Side-chain edits in a nanobody directed at a DUF7674 domain

The starting design is a 124-residue nanobody that rests on a largely helical DUF7674 domain-containing protein from Pseudomonadota, chiefly through CDR2 and CDR3. All structures and effects of edits described here come from computational prediction, not from measurement.

Target: MQTNSAFYLAARARFPDFAEKADRKYFEYWDEQPRAEGAYGWFESAANALNAEMKREGDLAGCSEFFEFVDSIFASASEEVRRCIDVSFVENLFWQVPPAKAAAYWNKLPPQLQALYVGFHNRPPI

Starting design: QVQLQESGGGLVQAGGSLRLSCAASGRTSEIFLVGWFRQAPGKEREFVAAIGWSNGRTYDADSVKGRFAISRDNAKNTVYLQMNSLKPEDTAVYYCAAKDNYSMSPFESRYDYWGQGTQVTVSS

Backbone model:
Amino acid sequence: MQTNSAFYLAARARFPDFAEKADRKYFEYWDEQPRAEGAYGWFESAANALNAEMKREGDLAGCSEFFEFVDSIFASASEEVRRCIDVSFVENLFWQVPPAKAAAYWNKLPPQLQALYVGFHNRPPI
Amino acid sequence: QVQLQESGGGLVQAGGSLRLSCAASGRTSEIFLVGWFRQAPGKEREFVAAIGWSNGRTYDADSVKGRFAISRDNAKNTVYLQMNSLKPEDTAVYYCAAKDNYSMSPFESRYDYWGQGTQVTVSS
């Protein structure tokens, strides 16, 4: 995966229902519809959509599938896409999610992505 | 660059209200987001609220939702934090901060410009 635009399009193709939730978060923040040129900011909105799902304690399996998709991309991705995953997506996961609600989702987050989170926050969200 | 100056802090009784102002000057056309942070004695600085510089969209921390309201006056390049139903635990130094990059991230290390802070003290 070489560009954030390609990553964005792949995520939308594989997870259309989740992408709709992320688009709503993006619209809430920026008052515009996302485009491939805004892919970096869209993954921030994707993290916030997941955080809302965690607060509802919903769709653990779907969230886990999305985590695995992101993990599968990270290992061979360009520096651009790795930075997007690290800073735009992972850094923003679990924001304002109570630790008790975060635990199940954290346990599904692949170890590589967990390491990125701890690298920024210096502690797990649980 | 961008300069930020807070004002409006002070002493207030619990249950009272206060309005903080943050005046922005310099290259204000570069601003994407303005936010408020606060730091209570012995605690880490925490996110309070933010507003989109051009679109006026607002975002609140859960701890102040329903009590605090952030707003912007376009003509004055000024952001306000209206604080209602104040509690002693709202006692802190309040900081205005701005970023010139495309992100809604609430983490202080992601904000580029900072004011000097204004003290808010809520007595019981």
């Amino acid at each position: 995966m070489q560009t954030n635009s390609a990553f964005y399009l792949a995520a939308r193709a594989r997870f259309p229902d989740f992408a709709e939730k992320a688009d709503r978060k993006y619209f809430e923040y920026w008052d515009e519809q996302p485009r491939a040129e805004g892919a970096y900011g869209w993954f921030e909105s994707a993290a916030n959509a997941l955080n809302a799902e965690m607060k509802r304690e919903g769709d653990l399996a779907g969230c886990s599938e999305f985590f695995e998709f992101v993990d599968s991309i990270f290992a061979s991705a360009s520096e651009e896409v790795r930075r997007c995953i690290d800073v735009s997506f992972v850094e923003n996961l679990f924001w304002q999610v109570p630790p008790a609600k975060a635990a199940a989702y954290w346990n599904k987050l692949p170890p590589q992505l967990q390491a990125l989170y701890v690298g920024f926050h210096n502690r797990p969200p649980i | 660059q961008v300069q930020l100056q807070e004002s409006g802090g002070g002493l207030v009784q619990a249950g009272g209200s206060l309005r903080l102002s943050c005046a922005a000057s310099g290259r204000t056309s570069e601003i994407f987001l303005v936010g408020w942070f606060r730091q209570a004695p012995g605690k880490e600085r925490e996110f309070v609220a933010a507003i989109g510089w051009s679109n006026g969209r607002t975002y609140d921390a859960d701890s102040v939702k329903g009590r605090f309201a952030i707003s912007r006056d376009n003509a004055k390049n000024t952001v306000y934090l209206q604080m209602n139903s104040l509690k002693p635990e709202d006692t802190a130094v309040y900081y205005c901060a701005a970023k010139d990059n495309y992100s809604m991230s609430p983490f202080e290390s992601r904000y580029d410009y900072w004011g000097q802070g204004t003290q808010v003290t809520v007595s019981s």

Numbering is sequential along each chain and follows no antibody scheme. CDR2 lies against target Y29 and D31, while CDR3 stretches from target W30 and E44 to a patch formed by E91, N92, W95, F120 and H121. In the framework, binder F47 meets target W95, and binder D62 meets target K55 and Q96. Each mutant is made from the best design so far, called the template.

The first mutant, Y59->R/P106->S, replaces a CDR2 tyrosine lying on target Y29 and a CDR3 proline lying on target W95. With these edits installed, the nanobody is predicted to be a far inferior binder. No reliable pose emerges. Both edits put polar groups against aromatic rings, and either could be responsible.

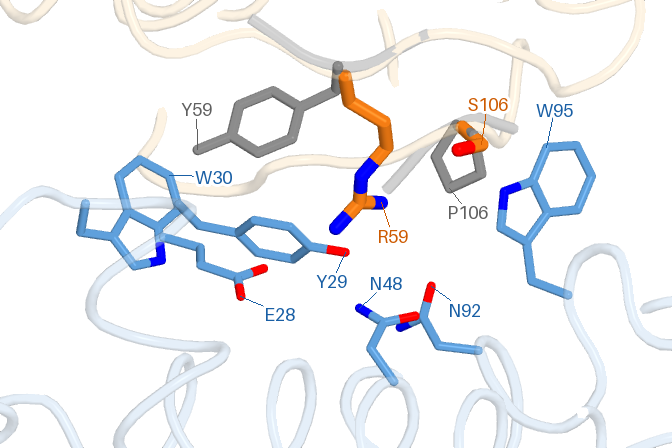
Y59->R/P106->S overlaid on the template's pose near target Y29 and W95, with old side chains gray, new ones orange and target residues blue. Here and below, any dashes link polar atoms that lie close in one sampled model; the text follows the consensus of the predictions, so the two can differ.

L33->Q alters a CDR1 leucine with no lasting target contact. In terms of predicted binding, it is a step backward. The glutamine finds no partner either. A few contacts appear elsewhere while binder D62 loses its salt bridge to target K55, so any cause is probably indirect.

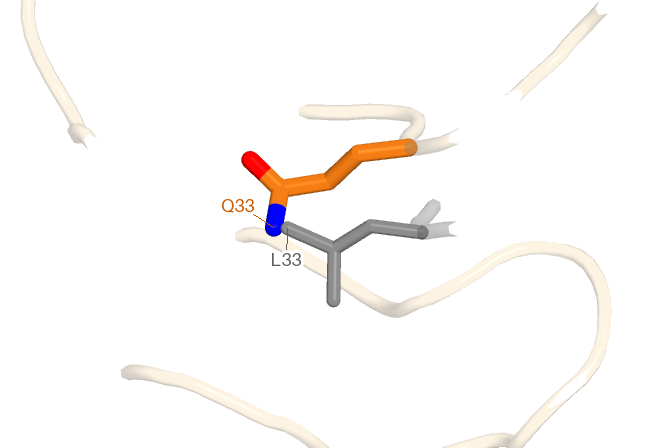
L33->Q, with no target residue near enough to draw.

F32->Y adds a hydroxyl to the neighboring CDR1 residue, also out of steady contact. Its modelled influence on binding is neutral, and the template stays. Although binder Y102 gains a hydrogen bond to target E32, the new tyrosine itself remains unengaged.

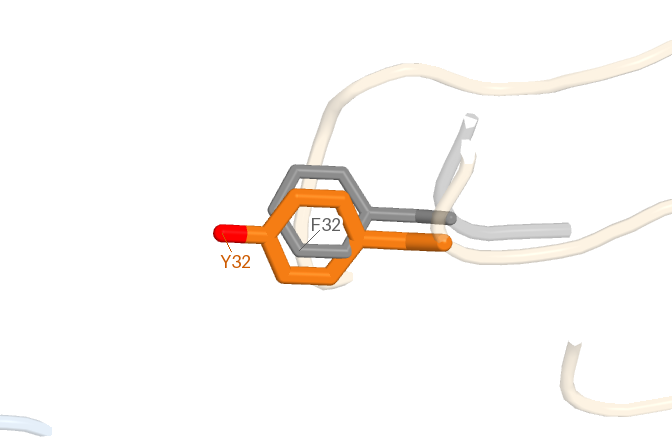
F32->Y, with no target residue in close range.

Y102->F/S103->T/F107->M changes three CDR3 residues. Y102 lies on target W30, S103 hydrogen-bonds to target E44, and F107 fills the patch around target W95 and F120. The computed effect is strongly unfavorable, and the complex cannot be placed with confidence. Trading the widely engaged ring at 107 for a flexible chain is a plausible cause, but is not isolated.

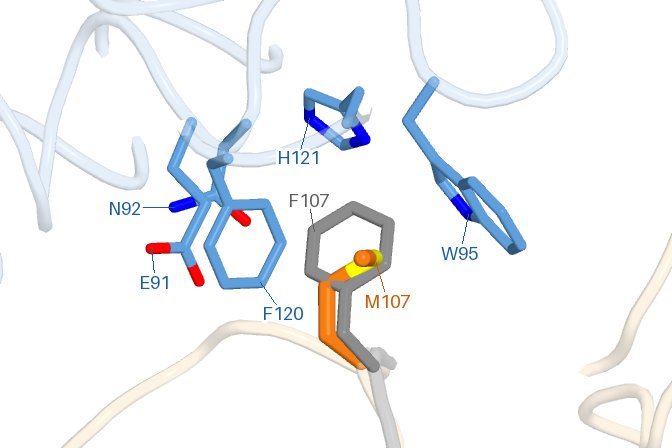
F107->M overlaid on the template's pose among target E91, N92, W95, F120 and H121.

F107->L edits that ring alone. Computationally, this mutant binds far less favorably than the template and has no dependable pose. Leucine is hydrophobic but smaller, suggesting that this template relies on the broad aromatic face.

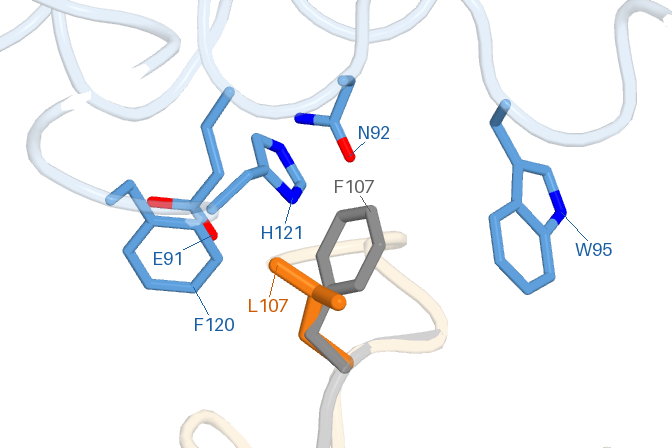
F107->L overlaid on the template's pose beside target W95, F120 and H121.

G52->N/S109->A replaces a CDR2 glycine without steady contact and a CDR3 serine that grazes target F120. Predicted engagement improves, and the mutant becomes the template. N52 brushes target Y29, and A109 settles against F120. A methyl group probably suits that ring better than a hydroxyl, though either edit may account for the gain.

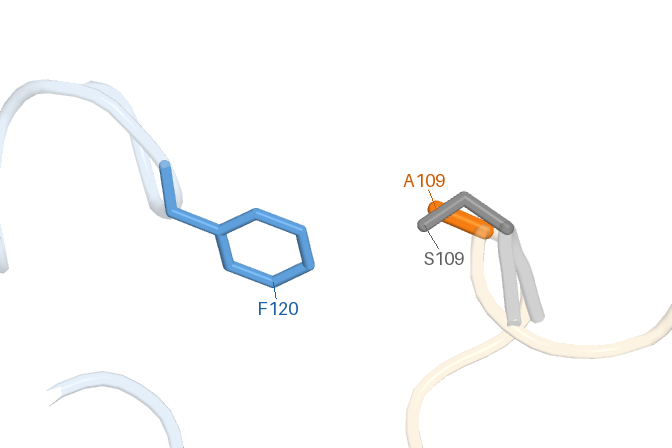
S109->A beside target F120.

N55->V/S103->I/S105->P alters three hydrogen-bonding residues. In CDR2, N55 now bonds to the backbone of target W30, while the S103 side chain and S105 backbone bond to target E44. The result is expected to be a much poorer binder. No trustworthy pose is found, perhaps because valine and isoleucine lack polar side chains and proline has no backbone NH to offer the carboxylate.

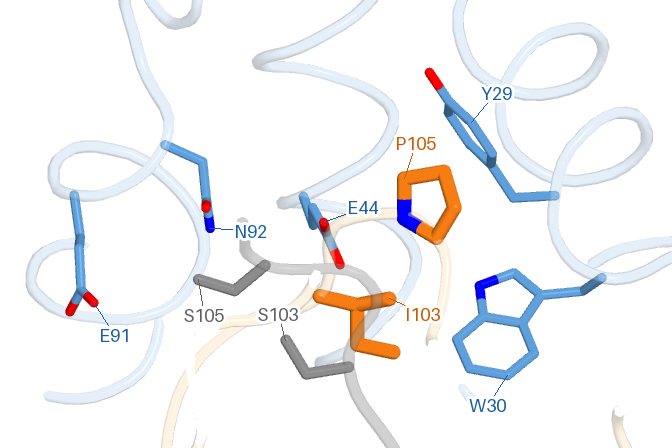
S103->I/S105->P near target W30, E44 and N92.

R57->S/Y59->S/F107->V shrinks three large side chains. R57 covers target Y29 and pairs with D31, Y59 lies on target Y29 and W95, and F107 occupies its patch. For predicted binding this is a long step backward, leaving the pose undetermined. The combined loss of packing in both loops is the likely reason.

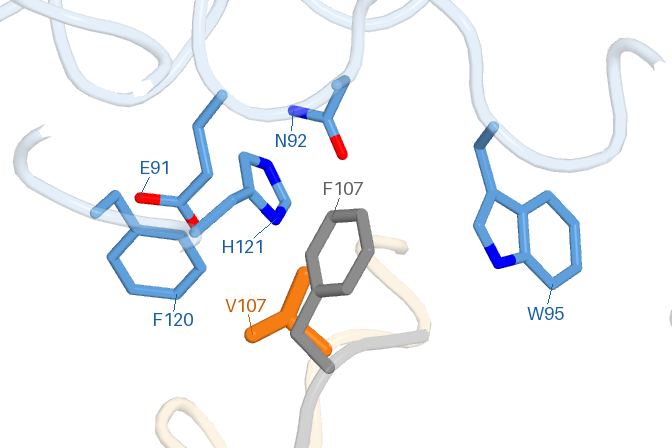
F107->V overlaid on the template's pose near target W95, F120 and H121.

L33->Q returns on the template carrying N52 and A109, where the leucine still has no steady contact. Here it favors modelled binding and is carried forward. Q33 hydrogen-bonds to target Y29, which binder F32 and N52 now also lie against, although S103 loses its bond to target E44. The same edit has thus had opposite effects, possibly because the intervening edits bring Y29 within the glutamine's reach.

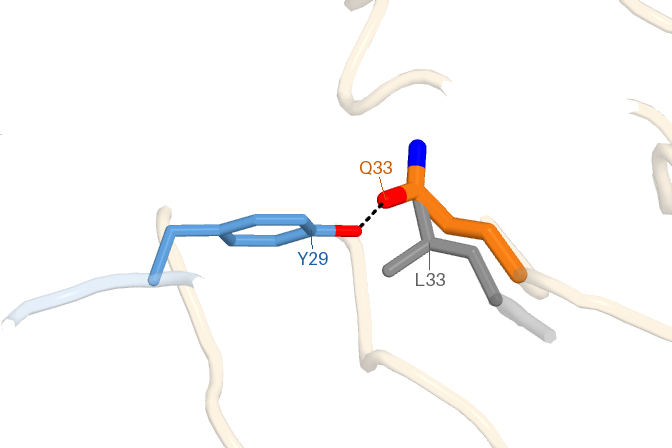
L33->Q beside target Y29.

R57->H/Y59->W changes the arginine paired with target D31 and the tyrosine on target Y29 and W95. The computed effect is unfavorable. W59 keeps both aromatic partners, while H57 bonds to the backbone of target E28 and stays on Y29 but leaves D31. Losing all contact with that aspartate may matter, as may the bulk of tryptophan.

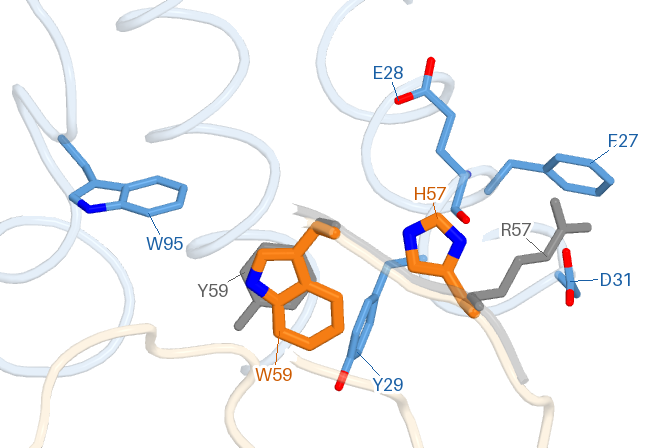
R57->H/Y59->W near target E28, Y29, D31 and W95.

F107->I places a branched side chain where the ring meets target W95, F120 and their neighbors. Computationally, the mutant binds much less favorably, with no settled pose. Isoleucine presumably covers too little of the patch for this template.

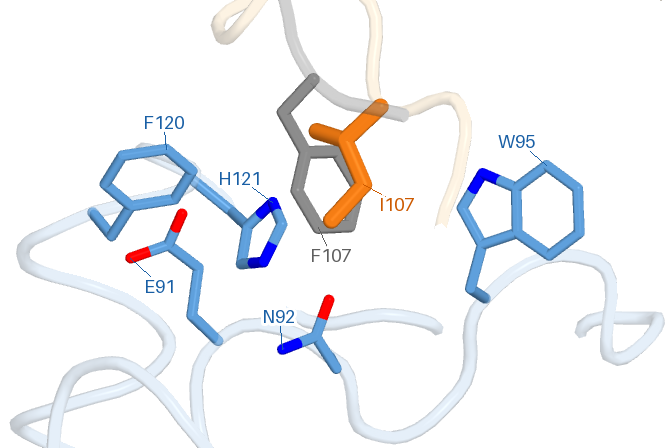
F107->I among target E91, N92, W95, F120 and H121.

Y102->K replaces a tyrosine that by now only skims target W30. Predicted engagement improves, giving a new template. K102 lies along W30 and forms a salt bridge with target E32, and binder S103 regains target E44, though F32 loses its packing. Lysine seems to serve twice, with its methylenes on the indole and its charge at the carboxylate.

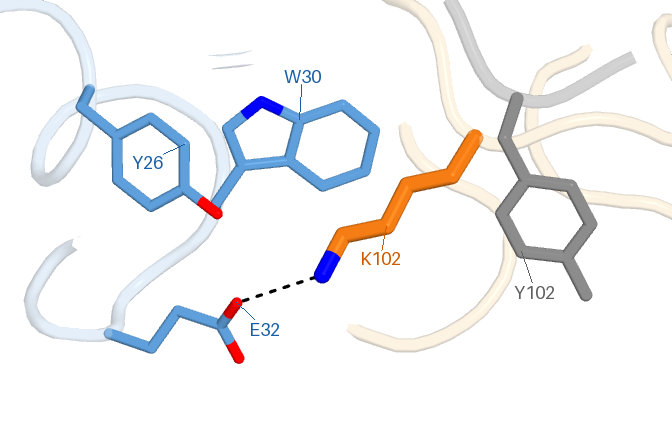
Y102->K near target Y26, W30 and E32.

R110->E reverses the charge of a CDR3 residue that rests on target V87 and pairs with target E91. With it installed, the nanobody is predicted to bind far worse, and no credible pose remains. Repulsion from E91 probably replaces the salt bridge.

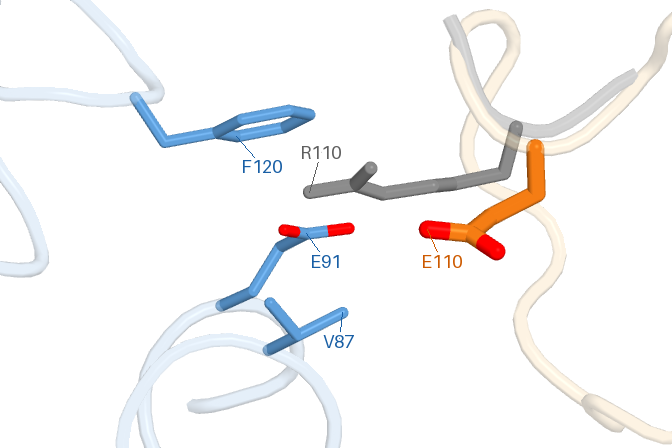
R110->E overlaid on the template's pose near target V87, E91 and F120.

I51->V trims a CDR2 residue in marginal contact with target Y29. For predicted binding it is neither a gain nor a loss, and it is not retained. Valine makes the same faint contact, so the missing carbon appears to contribute little.

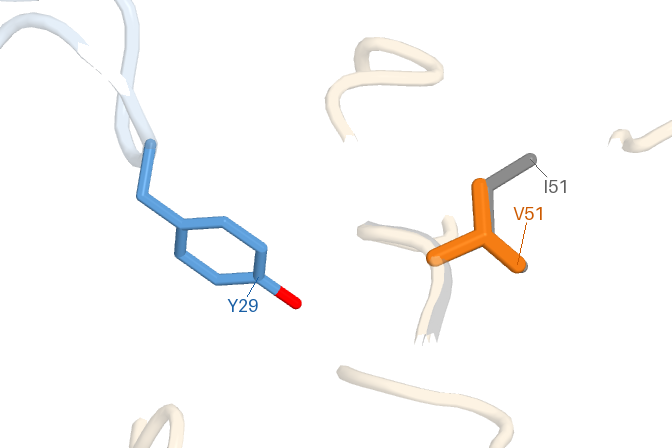
I51->V beside target Y29.

F32->W/S54->R/R57->N changes two residues without steady contacts, along with the arginine that engages target E28, Y29 and D31. The combination favors modelled binding and becomes the template. W32 packs against target W30, as N52 now does, while R54 finds no partner. N57 hydrogen-bonds to target D31 and to the backbone of E28 and Y29. The salt bridge at 57 is therefore dispensable here, although no single edit can be credited.

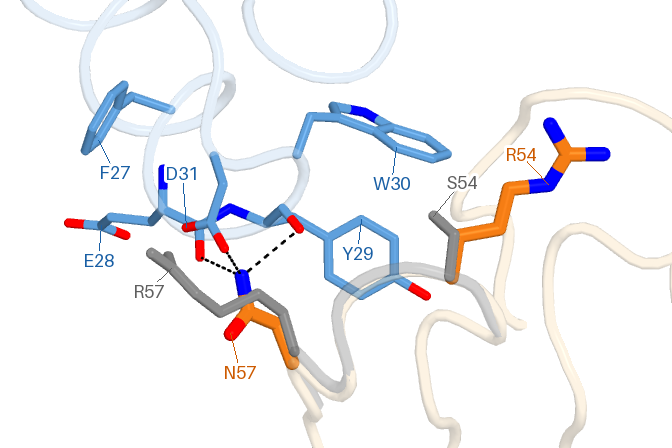
R57->N/S54->R near target E28, Y29, W30 and D31.

N52->T/N57->S shortens two asparagines. N52 bonds to target Y29 and lies against it and W30, while N57 bonds to target E28, Y29 and D31. The computed effect is strongly unfavorable. T52 and S57 make only glancing contacts, binder N55 loses its bond to Y29, and K102 loses target E32. New backbone bonds from CDR3 to Y29 do not compensate. The shorter hydroxyl side chains probably cannot reproduce the amide network.

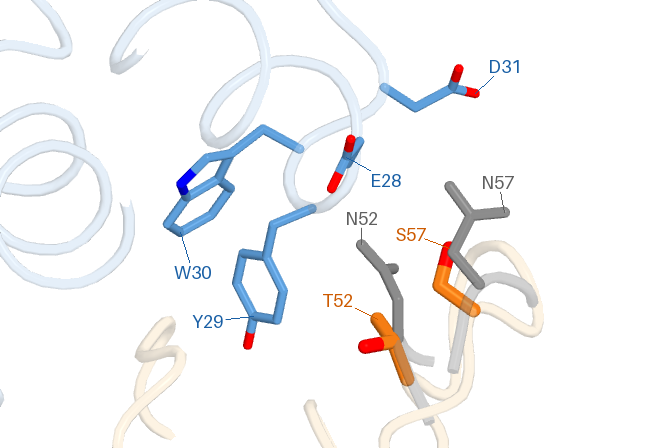
N52->T/N57->S near target E28, Y29, W30 and D31.

F107->L is repeated on the current template, where the ring holds the same patch as before. Computationally, the mutant binds comparably, and phenylalanine is retained. L107 keeps target E91, F120 and H121 but leaves N92 and W95, while binder S105 gains a bond to N92. Contacts acquired around target Y29 and W30 may now offset a loss that the starting design could not absorb.

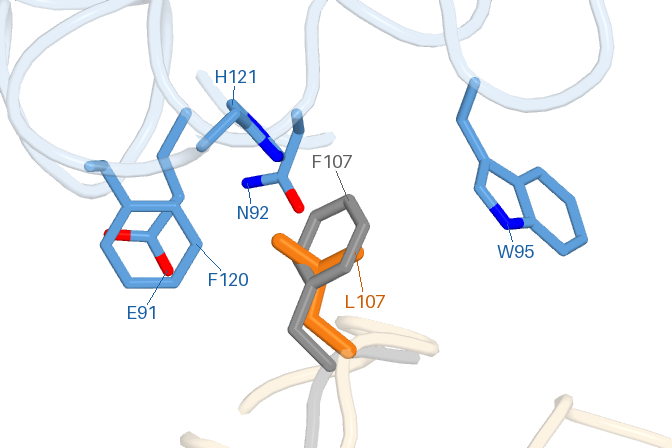
F107->L among target E91, N92, W95, F120 and H121.

K102->D reverses the charge of the lysine that bonds to target Y26, lies along W30 and pairs with E32. Predicted engagement is reduced. D102 scarcely reaches W30, and binder S103 loses target E44. A short acid probably suits neither the indole nor the nearby glutamate.

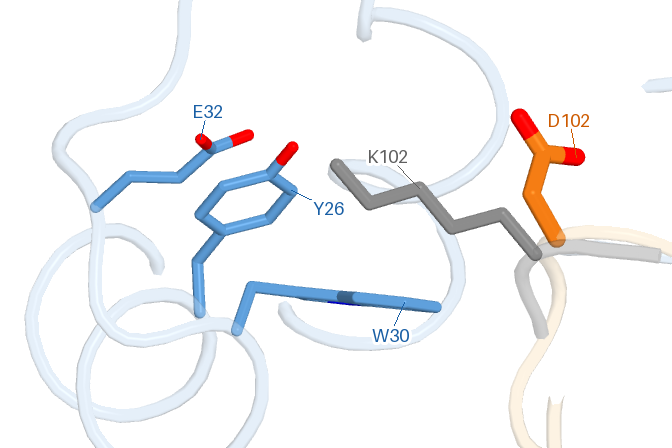
K102->D near target Y26, W30 and E32.

The best design overall carries F32->W/L33->Q/G52->N/S54->R/R57->N/Y102->K/S109->A. It has a confidently modelled interface and is predicted to bind far better than the starting design.

Final design: QVQLQESGGGLVQAGGSLRLSCAASGRTSEIWQVGWFRQAPGKEREFVAAINWRNGNTYDADSVKGRFAISRDNAKNTVYLQMNSLKPEDTAVYYCAAKDNKSMSPFEARYDYWGQGTQVTVSS

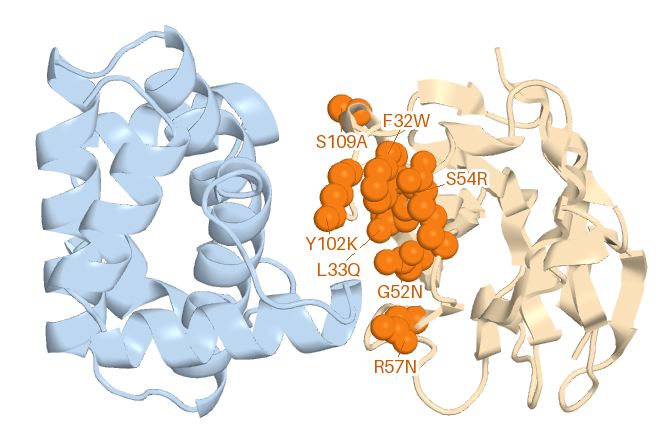
The final complex, with the target pale blue, the binder pale orange and side chains that differ from the start as orange spheres.

The predictions favor a binder that holds two regions of this target. Along target E28 to D31, they favor amides at binder 52, 55 and 57 for backbone hydrogen bonds, and glutamine at 33 where it can reach Y29. Tyrosine at 59 and tryptophan at 32 supply aromatic packing, and serine at 103 bonds to target E44. Around target W95 and F120, they favor phenylalanine at 107, flanked by proline at 106 and alanine at 109. Many of these preferences rest on combined edits. Single edits support lysine at 102 and arginine at 110, facing target E32 and E91. The predictions disfavor acids at those two positions, shortening 52 and 57 together, and smaller side chains at 107, where leucine is tolerated only once the rest of the interface has been built up.